Fitting a nanobody to the strands of a phage head-tail adaptor

An exposed set of beta strands poses an awkward chemical problem. Greasy side chains lie beside charged and polar ones, so a binder has to cover the former without depriving the latter of hydrogen bonds. The target here, a phage head-tail adaptor, offered such a surface, bordered by loops. All structures and outcomes below were predicted by a computer model rather than measured, and real binding may differ.

The target sequence: MRAGLLTEPVTFKRATITKNEYGQEVTYWENYIITRGNVKYNTGNRAIENQEIINTYTVIFTVRSYHKIDESMRVLYNKRLYRILSINEDRQSTTIIGELINE

The starting nanobody: EVQLVESGGGLVQPGGSLTLSCAASGFTFSIFLTAWYRQAPGKKRELVAGIGSNGNPIYDDSVKGRFTISRDNAKNSVYLQMNSLRAEDTAVYYCARLYLDDDGGFHGVWGQGTLVTVSS

Here is the predicted structure of the unmutated complex.
């Protein structure tokens, strides 16, 4: 893996349950790992209405393998939040497929 | 190159079961994720279940405990076992596969969709 290709700021967030000033439980997505990675956008398409959404809103994030990442986390990149769909680890890098959460 | 064929949709009564299949043909070098999505009329597409190259499944909370995704690498196929079906599961179900080509391009391939209707 080419370390010089890990240039994009990428943040992994995890859910934390806290209470507001009224005692109500709220979920916050806190920054957990702030790092740099490579980002690839899905370039394949079928021009069918609903299938265009997955091709447009899925990305691959590649980071160093020493980060401990799981599927319950979210990825923040370029002010967009992504759900983790899969994680594939090898010796030097971890590849994450993300799906844009926002409509 | 890669083509997906979905099957197994149909009409079923509430509480019933169906098995959806997604068979791929064509040569692919790497497949990172196979996922089932569904779209009901007038609603946005939503993830149902996925299974990555490492074999670990993910599920939307609305289907956990009722649906099971599995794969058969020898047949290049992924299955969605749907149990305890409810009217809100009525939708067109799409299979998607995400892969990298030899040049490192990231691609998605979709099936045509299979209709599941849960109605008494």
């Amino acid at each position: 893996m080419r370390a010089g290709l890990l240039t994009e700021p990428v943040t992994f967030k995890r859910a934390t349950i806290t209470k507001n000033e009224y005692g109500q439980e709220v979920t916050y997505w806190e920054n957990y790992i702030i790092t740099r990675g490579n980002v690839k956008y899905n370039t394949g398409n079928r021009a069918i209405e609903n299938q265009e959404i997955i091709n447009t809103y899925t990305v691959i994030f590649t980071v160093r393998s020493y980060h401990k990442i799981d599927e319950s986390m979210r990825v923040l990149y370029n002010k967009r939040l992504y759900r983790i769909l899969s994680i594939n680890e090898d010796r030097q890098s971890t590849t994450i497929i993300g799906e844009l959460i926002n409509e | 190159e890669v083509q997906l064929v979905e099957s197994g949709g149909g009409l079923v009564q509430p509480g019933g079961s169906l098995t959806l299949s997604c068979a791929a043909s064509g040569f692919t070098f790497s497949i990172f994720l196979t996922a089932w999505y569904r779209q009901a009329p007038g609603k946005k597409r939503e993830l149902v279940a996925g299974i990555g190259s490492n074999g670990n499944p993910i599920y939307d909370d609305s289907v956990k405990g009722r649906f099971t995704i599995s794969r058969d690498n020898a047949k290049n196929s992924v299955y969605l076992q749907m149990n305890s079906l409810r009217a809100e599961d009525t939708a067109v179900y799409y299979c998607a596969r995400l892969y990298l080509d030899d040049d490192g391009g990231f691609h998605g391939v979709w099936g045509q969709g299979t209709l599941v209707t849960v109605s008494s």

Numbering runs sequentially along each chain, not by an antibody scheme. At the start, the nanobody's CDR1 loop rested on target Ile60, Leu85, Ser86 and Ile97, CDR2 reached target Leu85 and Ile87, and CDR3 ran along target Lys40 to Gly44. Each variant was made from the best nanobody so far, called the working design.

The mutation p.His107Asp, in CDR3, scored far below the starting design. The histidine had rested against target Gly44, whereas the aspartate variant could not be placed reliably on the target. A short, negatively charged side chain may suit this loop poorly.

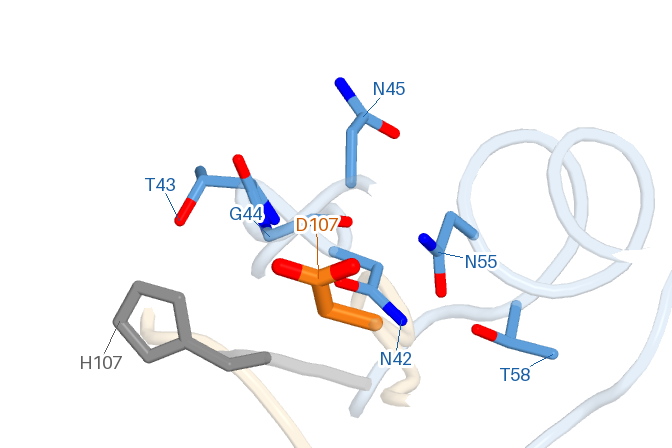
The site of p.His107Asp, overlaid on the earlier pose, with the old side chain gray, the new one orange and target residues, including Asn42, Thr43 and Gly44, blue. These views use one predicted model apiece and draw its polar contacts as dashes; the text counts only contacts that most of the models share.

Pairing p.Asn54Ala in CDR2 with p.Gly104Tyr in CDR3 sharply decreased predicted affinity. Binder Asn54 had hydrogen-bonded to the backbone of target Ile87, and the backbone of binder Gly104 to target Lys40. Alanine lacks a polar side chain and tyrosine adds considerable bulk, but no dependable complex emerged, and neither mutation could be blamed alone.

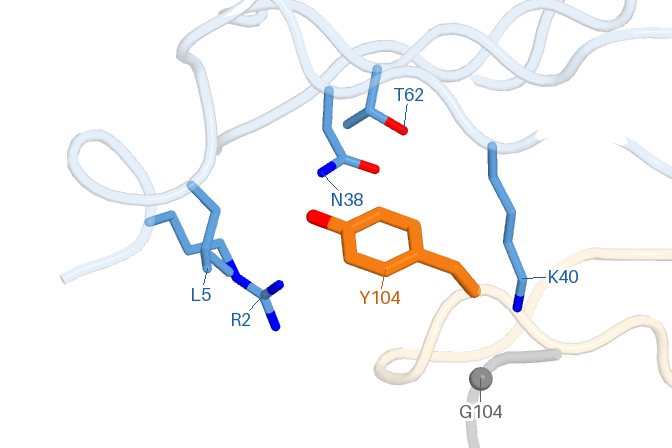
The p.Gly104Tyr mutation, with target Asn38, Lys40 and Thr62.

With p.Gly104Asp alone, the modelled interface deteriorated. The binding geometry became uncertain, leaving the fate of the bond to target Lys40 unknown. Glycine allows backbone shapes that other residues resist, and CDR3 may have needed one here.

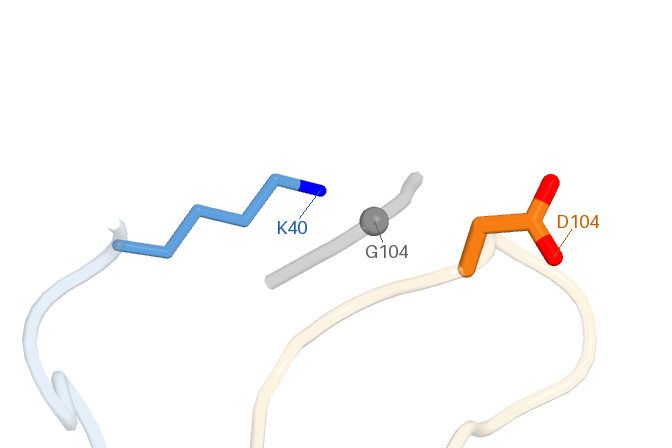
The p.Gly104Asp variant superimposed on the earlier pose, beside target Lys40.

The CDR3 variant p.Phe106Tyr scored far below the working design. The phenylalanine had nestled among target Tyr41, Asn42, Thr58, Val59 and Ile60 while its backbone bonded to target Thr43. Tyrosine gave no trustworthy arrangement, perhaps because its extra hydroxyl found neither room nor a partner.

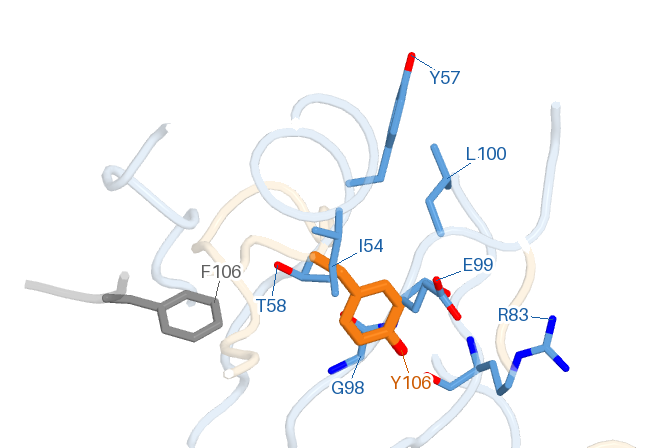
The p.Phe106Tyr variant laid over the earlier pose, with target Tyr57, Thr58 and Glu99.

At the same position, p.Phe106Gln caused a large decrease in predicted affinity. Again the nanobody's placement was unresolved. A flexible, polar amide was probably a poor substitute for a flat, nonpolar ring.

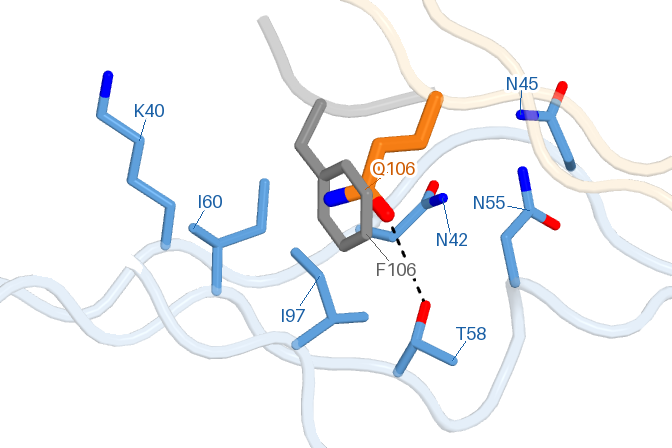
The p.Phe106Gln mutation amid target Asn42, Thr58, Ile60 and Ile97.

Elsewhere in CDR3, p.Leu98Phe improved the modelled interface and entered the working design. Leucine had touched target Thr58 and Ile97, while phenylalanine kept only Thr58, and binder Phe32 also lost target Ile97. In exchange, binder Ile31 met target Thr95, binder Leu47 met target Arg83, and binder Asn56 hydrogen-bonded to target Glu71. The larger ring may have helped by reseating the whole nanobody.

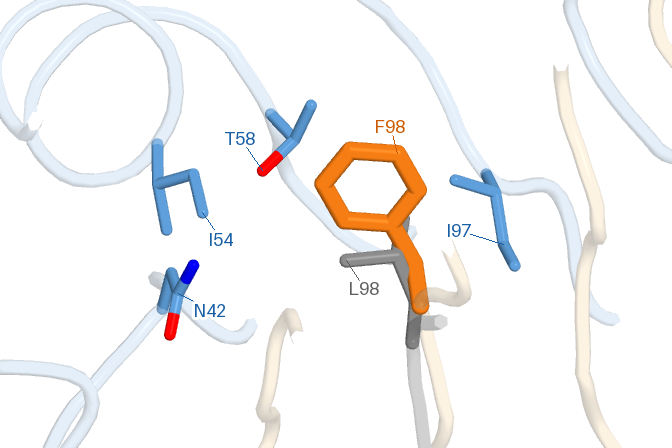
The p.Leu98Phe mutation, with target Asn42, Ile54, Thr58 and Ile97.

Predicted affinity decreased with p.Ser53Phe in CDR2. The serine's hydrogen bond to target Asn88 gave way to simple packing, and binder Asn56 lost its bond to target Glu71. Covering an amide with a ring apparently did not repay the loss of a polar partner.

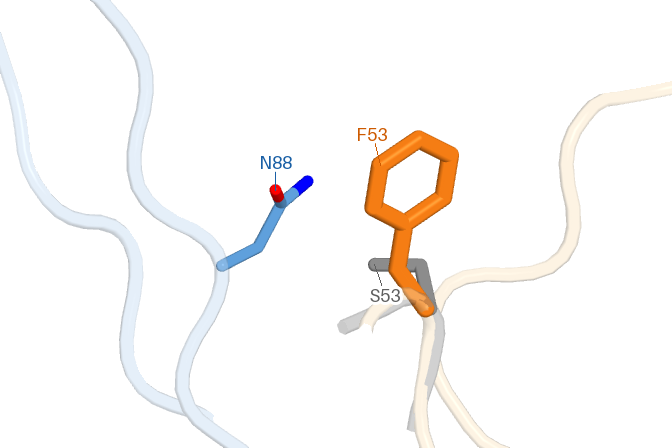
The p.Ser53Phe mutation beside target Asn88.

In CDR1, p.Leu33Phe scored below the working design. Leucine had spanned target Leu85, Ser86 and Ile97. The ring missed Ile97, and binder Phe106 drew away from target Tyr41, suggesting that the added bulk disturbed the fit.

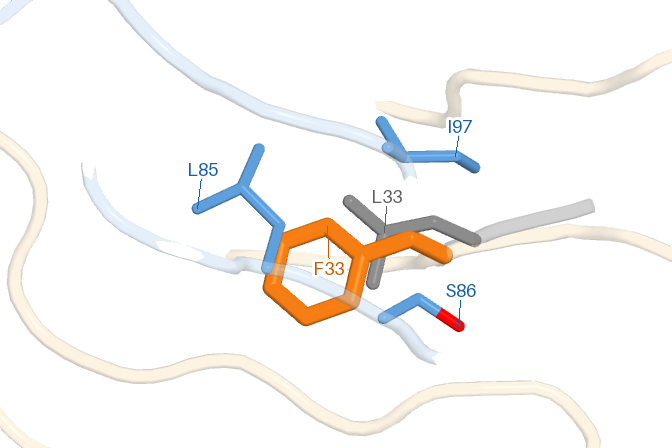
The p.Leu33Phe mutation facing target Leu85, Ser86 and Ile97.

Tried on the design carrying binder Phe98, p.Gly104Asp decreased predicted affinity. Here the glycine had only grazed target Lys40, and aspartate merely brushed target Thr43, forming no salt bridge with the lysine. Binder Phe32 and Arg45 gained packing against target Ile97 and Ile54, respectively, but the recently acquired contacts with target Thr95 and Glu71 disappeared, which may have mattered more.

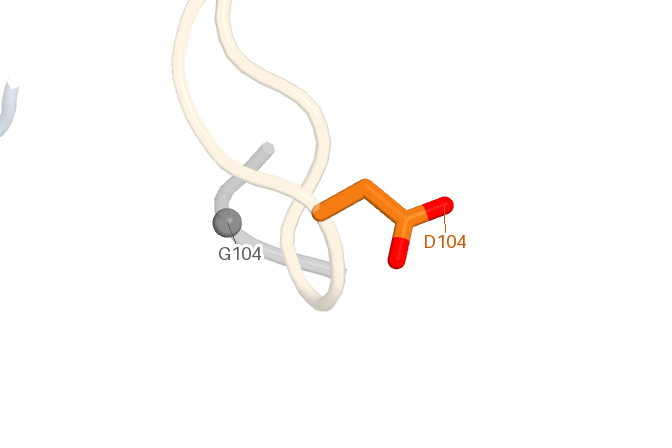
The site of p.Gly104Asp, with the old binder overlaid on the new pose and no target residue near enough to draw.

Together, p.His107Asn and p.Gly108Thr in CDR3 increased predicted affinity, and both were carried forward. The old residues had only skimmed the target loop from Asn42 to Asn45. Now binder Asn107 hydrogen-bonded to target Thr43, and binder Thr108 to target Asn42. Binder Phe32 also picked up target Ile60 and Ile97, and binder Phe106 reached target Lys40, although binder Ile31 left target Thr95. Compact polar side chains plausibly matched this polar loop, but their separate contributions were unknown.

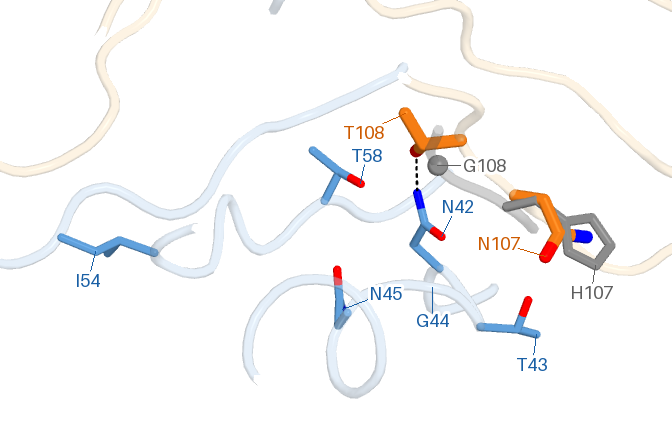
The p.His107Asn and p.Gly108Thr mutations along target Asn42, Thr43, Gly44 and Asn45.

A variant combining p.Phe106Leu with the reversion p.Asn107His scored below the new working design. Leucine retained target Asn42, Ile60 and Ile97 but gave up the ring's other packing and the backbone bonds to target Thr43. Histidine lost the asparagine's bond to that same threonine, and binder Gly104 let go of target Lys40. Either mutation could have loosened the hold of CDR3.

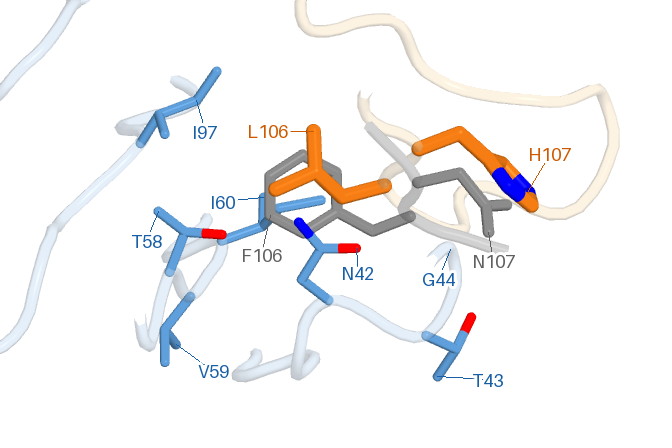
The p.Phe106Leu and p.Asn107His mutations, with target Asn42, Thr43, Thr58 and Ile60.

When p.Leu33Phe was repeated on the updated working design, the modelled interface deteriorated. This time the ring kept target Leu85, Ser86 and Ile97, but binder Phe106 lost target Ile97. Both attempts thus cost Phe106 a contact, hinting that bulk in CDR1 was felt in CDR3.

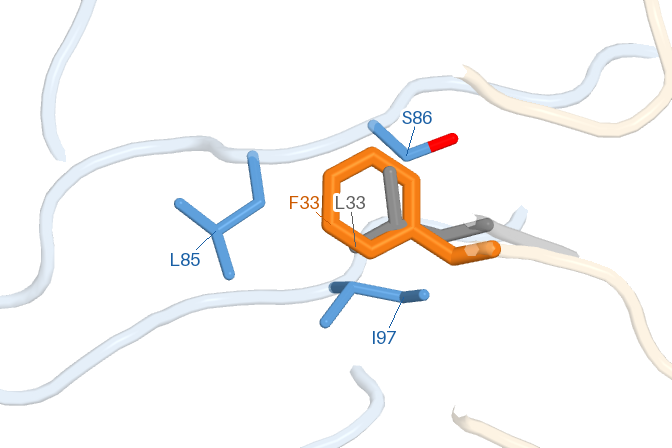
The p.Leu33Phe mutation against target Leu85, Ser86 and Ile97.

Predicted affinity decreased steeply with p.Gly104Pro. The glycine backbone had bonded to target Lys40, while the proline variant had no reliable docking position. Proline's ring restricts the backbone, so this result, like the aspartate and tyrosine variants, fitted a need for a small, flexible residue.

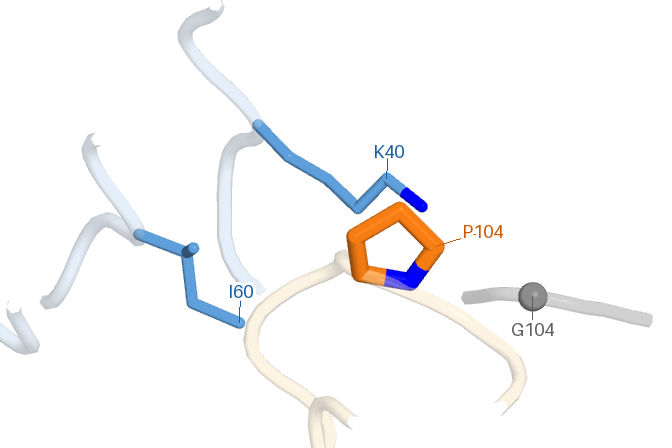
The p.Gly104Pro variant placed on the earlier pose, near target Lys40 and Ile60.

The variant p.Thr108Asn scored far below the working design. Threonine had hydrogen-bonded to target Asn42, and although asparagine can also form such bonds, its contacts could not be predicted with confidence. Threonine's shorter, branched shape may have mattered as much as its polarity.

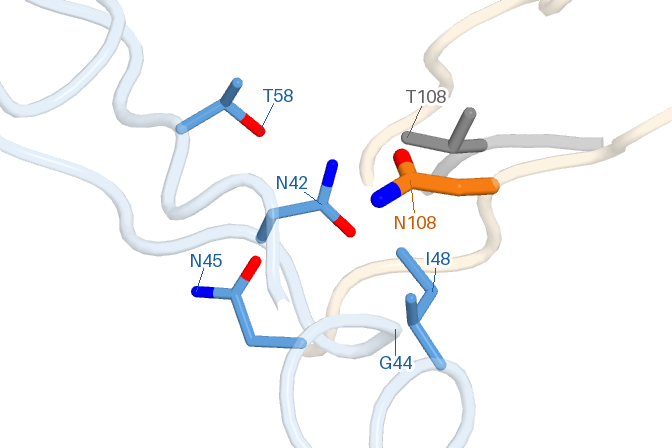
The p.Thr108Asn variant overlaid on the earlier pose, with target Asn42, Gly44 and Asn45.

Back in CDR1, p.Phe32Leu scored above the working design and was kept. Phenylalanine had covered target Ile60, Thr95 and Ile97, whereas leucine touched only Ile97, and binder Leu33 lost target Ser86. These contacts did not explain the gain.

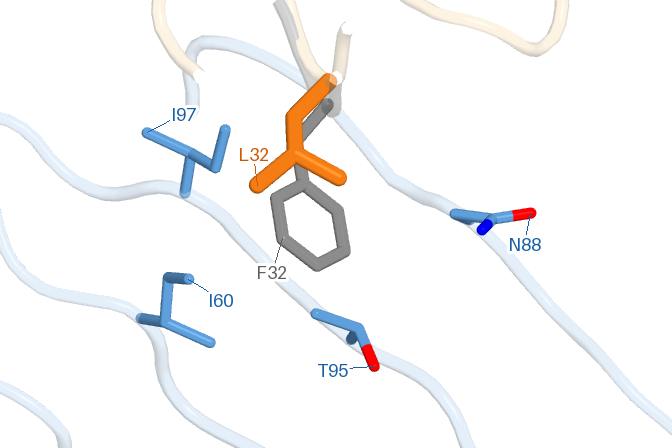
The p.Phe32Leu mutation, with target Ile60, Asn88, Thr95 and Ile97.

The CDR2 mutation p.Asn56Arg left predicted affinity essentially unchanged and was not adopted. Asparagine by now made only glancing contact with target Glu71, and arginine formed a salt bridge with it. The cost of shedding water and ordering a long side chain may have cancelled the attraction.

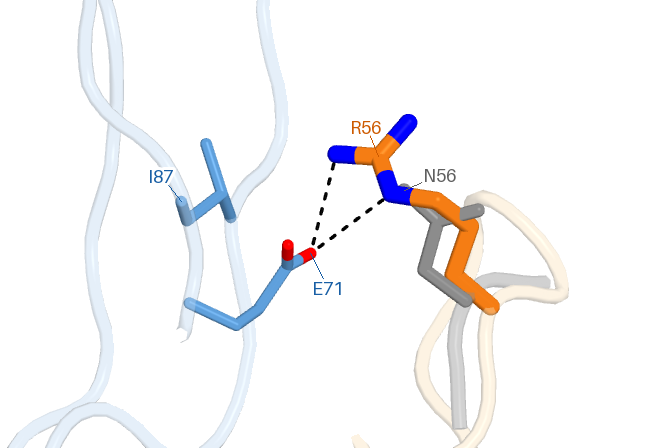
The p.Asn56Arg mutation near target Glu71 and Ile87.

With p.Leu32Phe and p.Ser53Phe together, the modelled interface deteriorated. Binder Phe32 regained target Ile60, binder Leu33 regained target Ser86, and binder Phe53 leaned on target Asn88, which serine had scarcely reached. The pair could not be separated here, though each phenylalanine had fared worse than its smaller alternative in an earlier comparison.

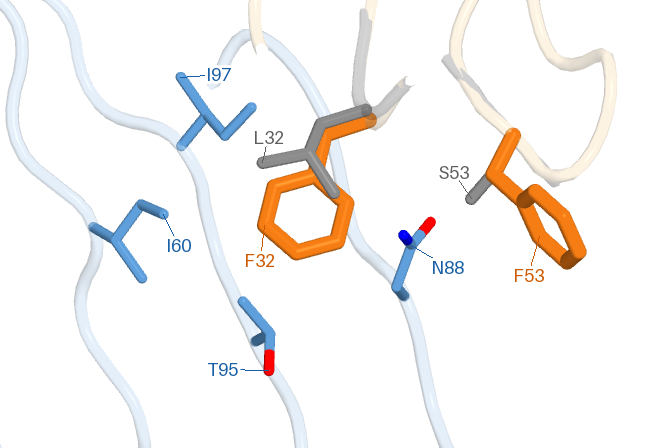
The p.Leu32Phe and p.Ser53Phe mutations, with target Ile60, Asn88, Thr95 and Ile97.

The best design overall carried p.Phe32Leu, p.Leu98Phe, p.His107Asn and p.Gly108Thr. It scored far above the starting nanobody, and its interface was predicted with confidence.

Its sequence: EVQLVESGGGLVQPGGSLTLSCAASGFTFSILLTAWYRQAPGKKRELVAGIGSNGNPIYDDSVKGRFTISRDNAKNSVYLQMNSLRAEDTAVYYCARFYLDDDGGFNTVWGQGTLVTVSS

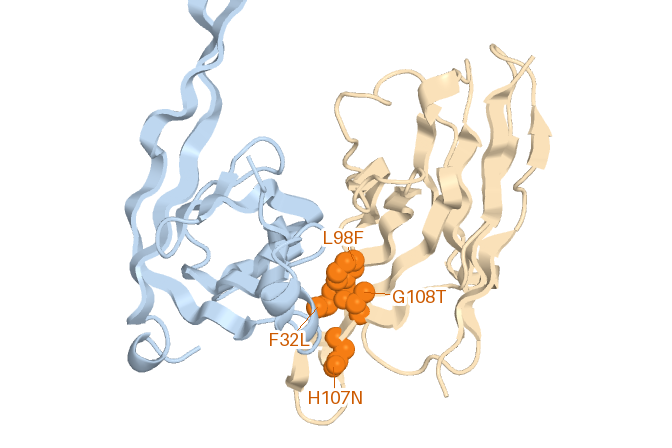
The final complex, with the target pale blue, the binder pale orange and side chains that differ from the start as orange spheres.

Against this target, the predictions favored a CDR3 built around binder Phe106, its ring lying across target Lys40 to Asn42, Thr58 to Ile60 and Ile97, and its backbone paired with target Thr43. Around it they favored glycine at binder position 104, an aromatic ring at 98 against target Thr58, and the compact polar pair Asn107 and Thr108 bonding to target Thr43 and Asn42. In CDR1, leucine was preferred to phenylalanine at both 32 and 33, over target Ile97. Polar links from binder Tyr37, Asn54 and Asp60 to target Glu99, the Ile87 backbone and Arg83, respectively, rounded out the modelled interface, though none was tested alone.

The predictions argued against replacing binder Gly104 or Phe106, and against aspartate at binder position 107, asparagine at 108 or phenylalanine at 53. Extra packing or a new salt bridge did not by itself raise predicted affinity.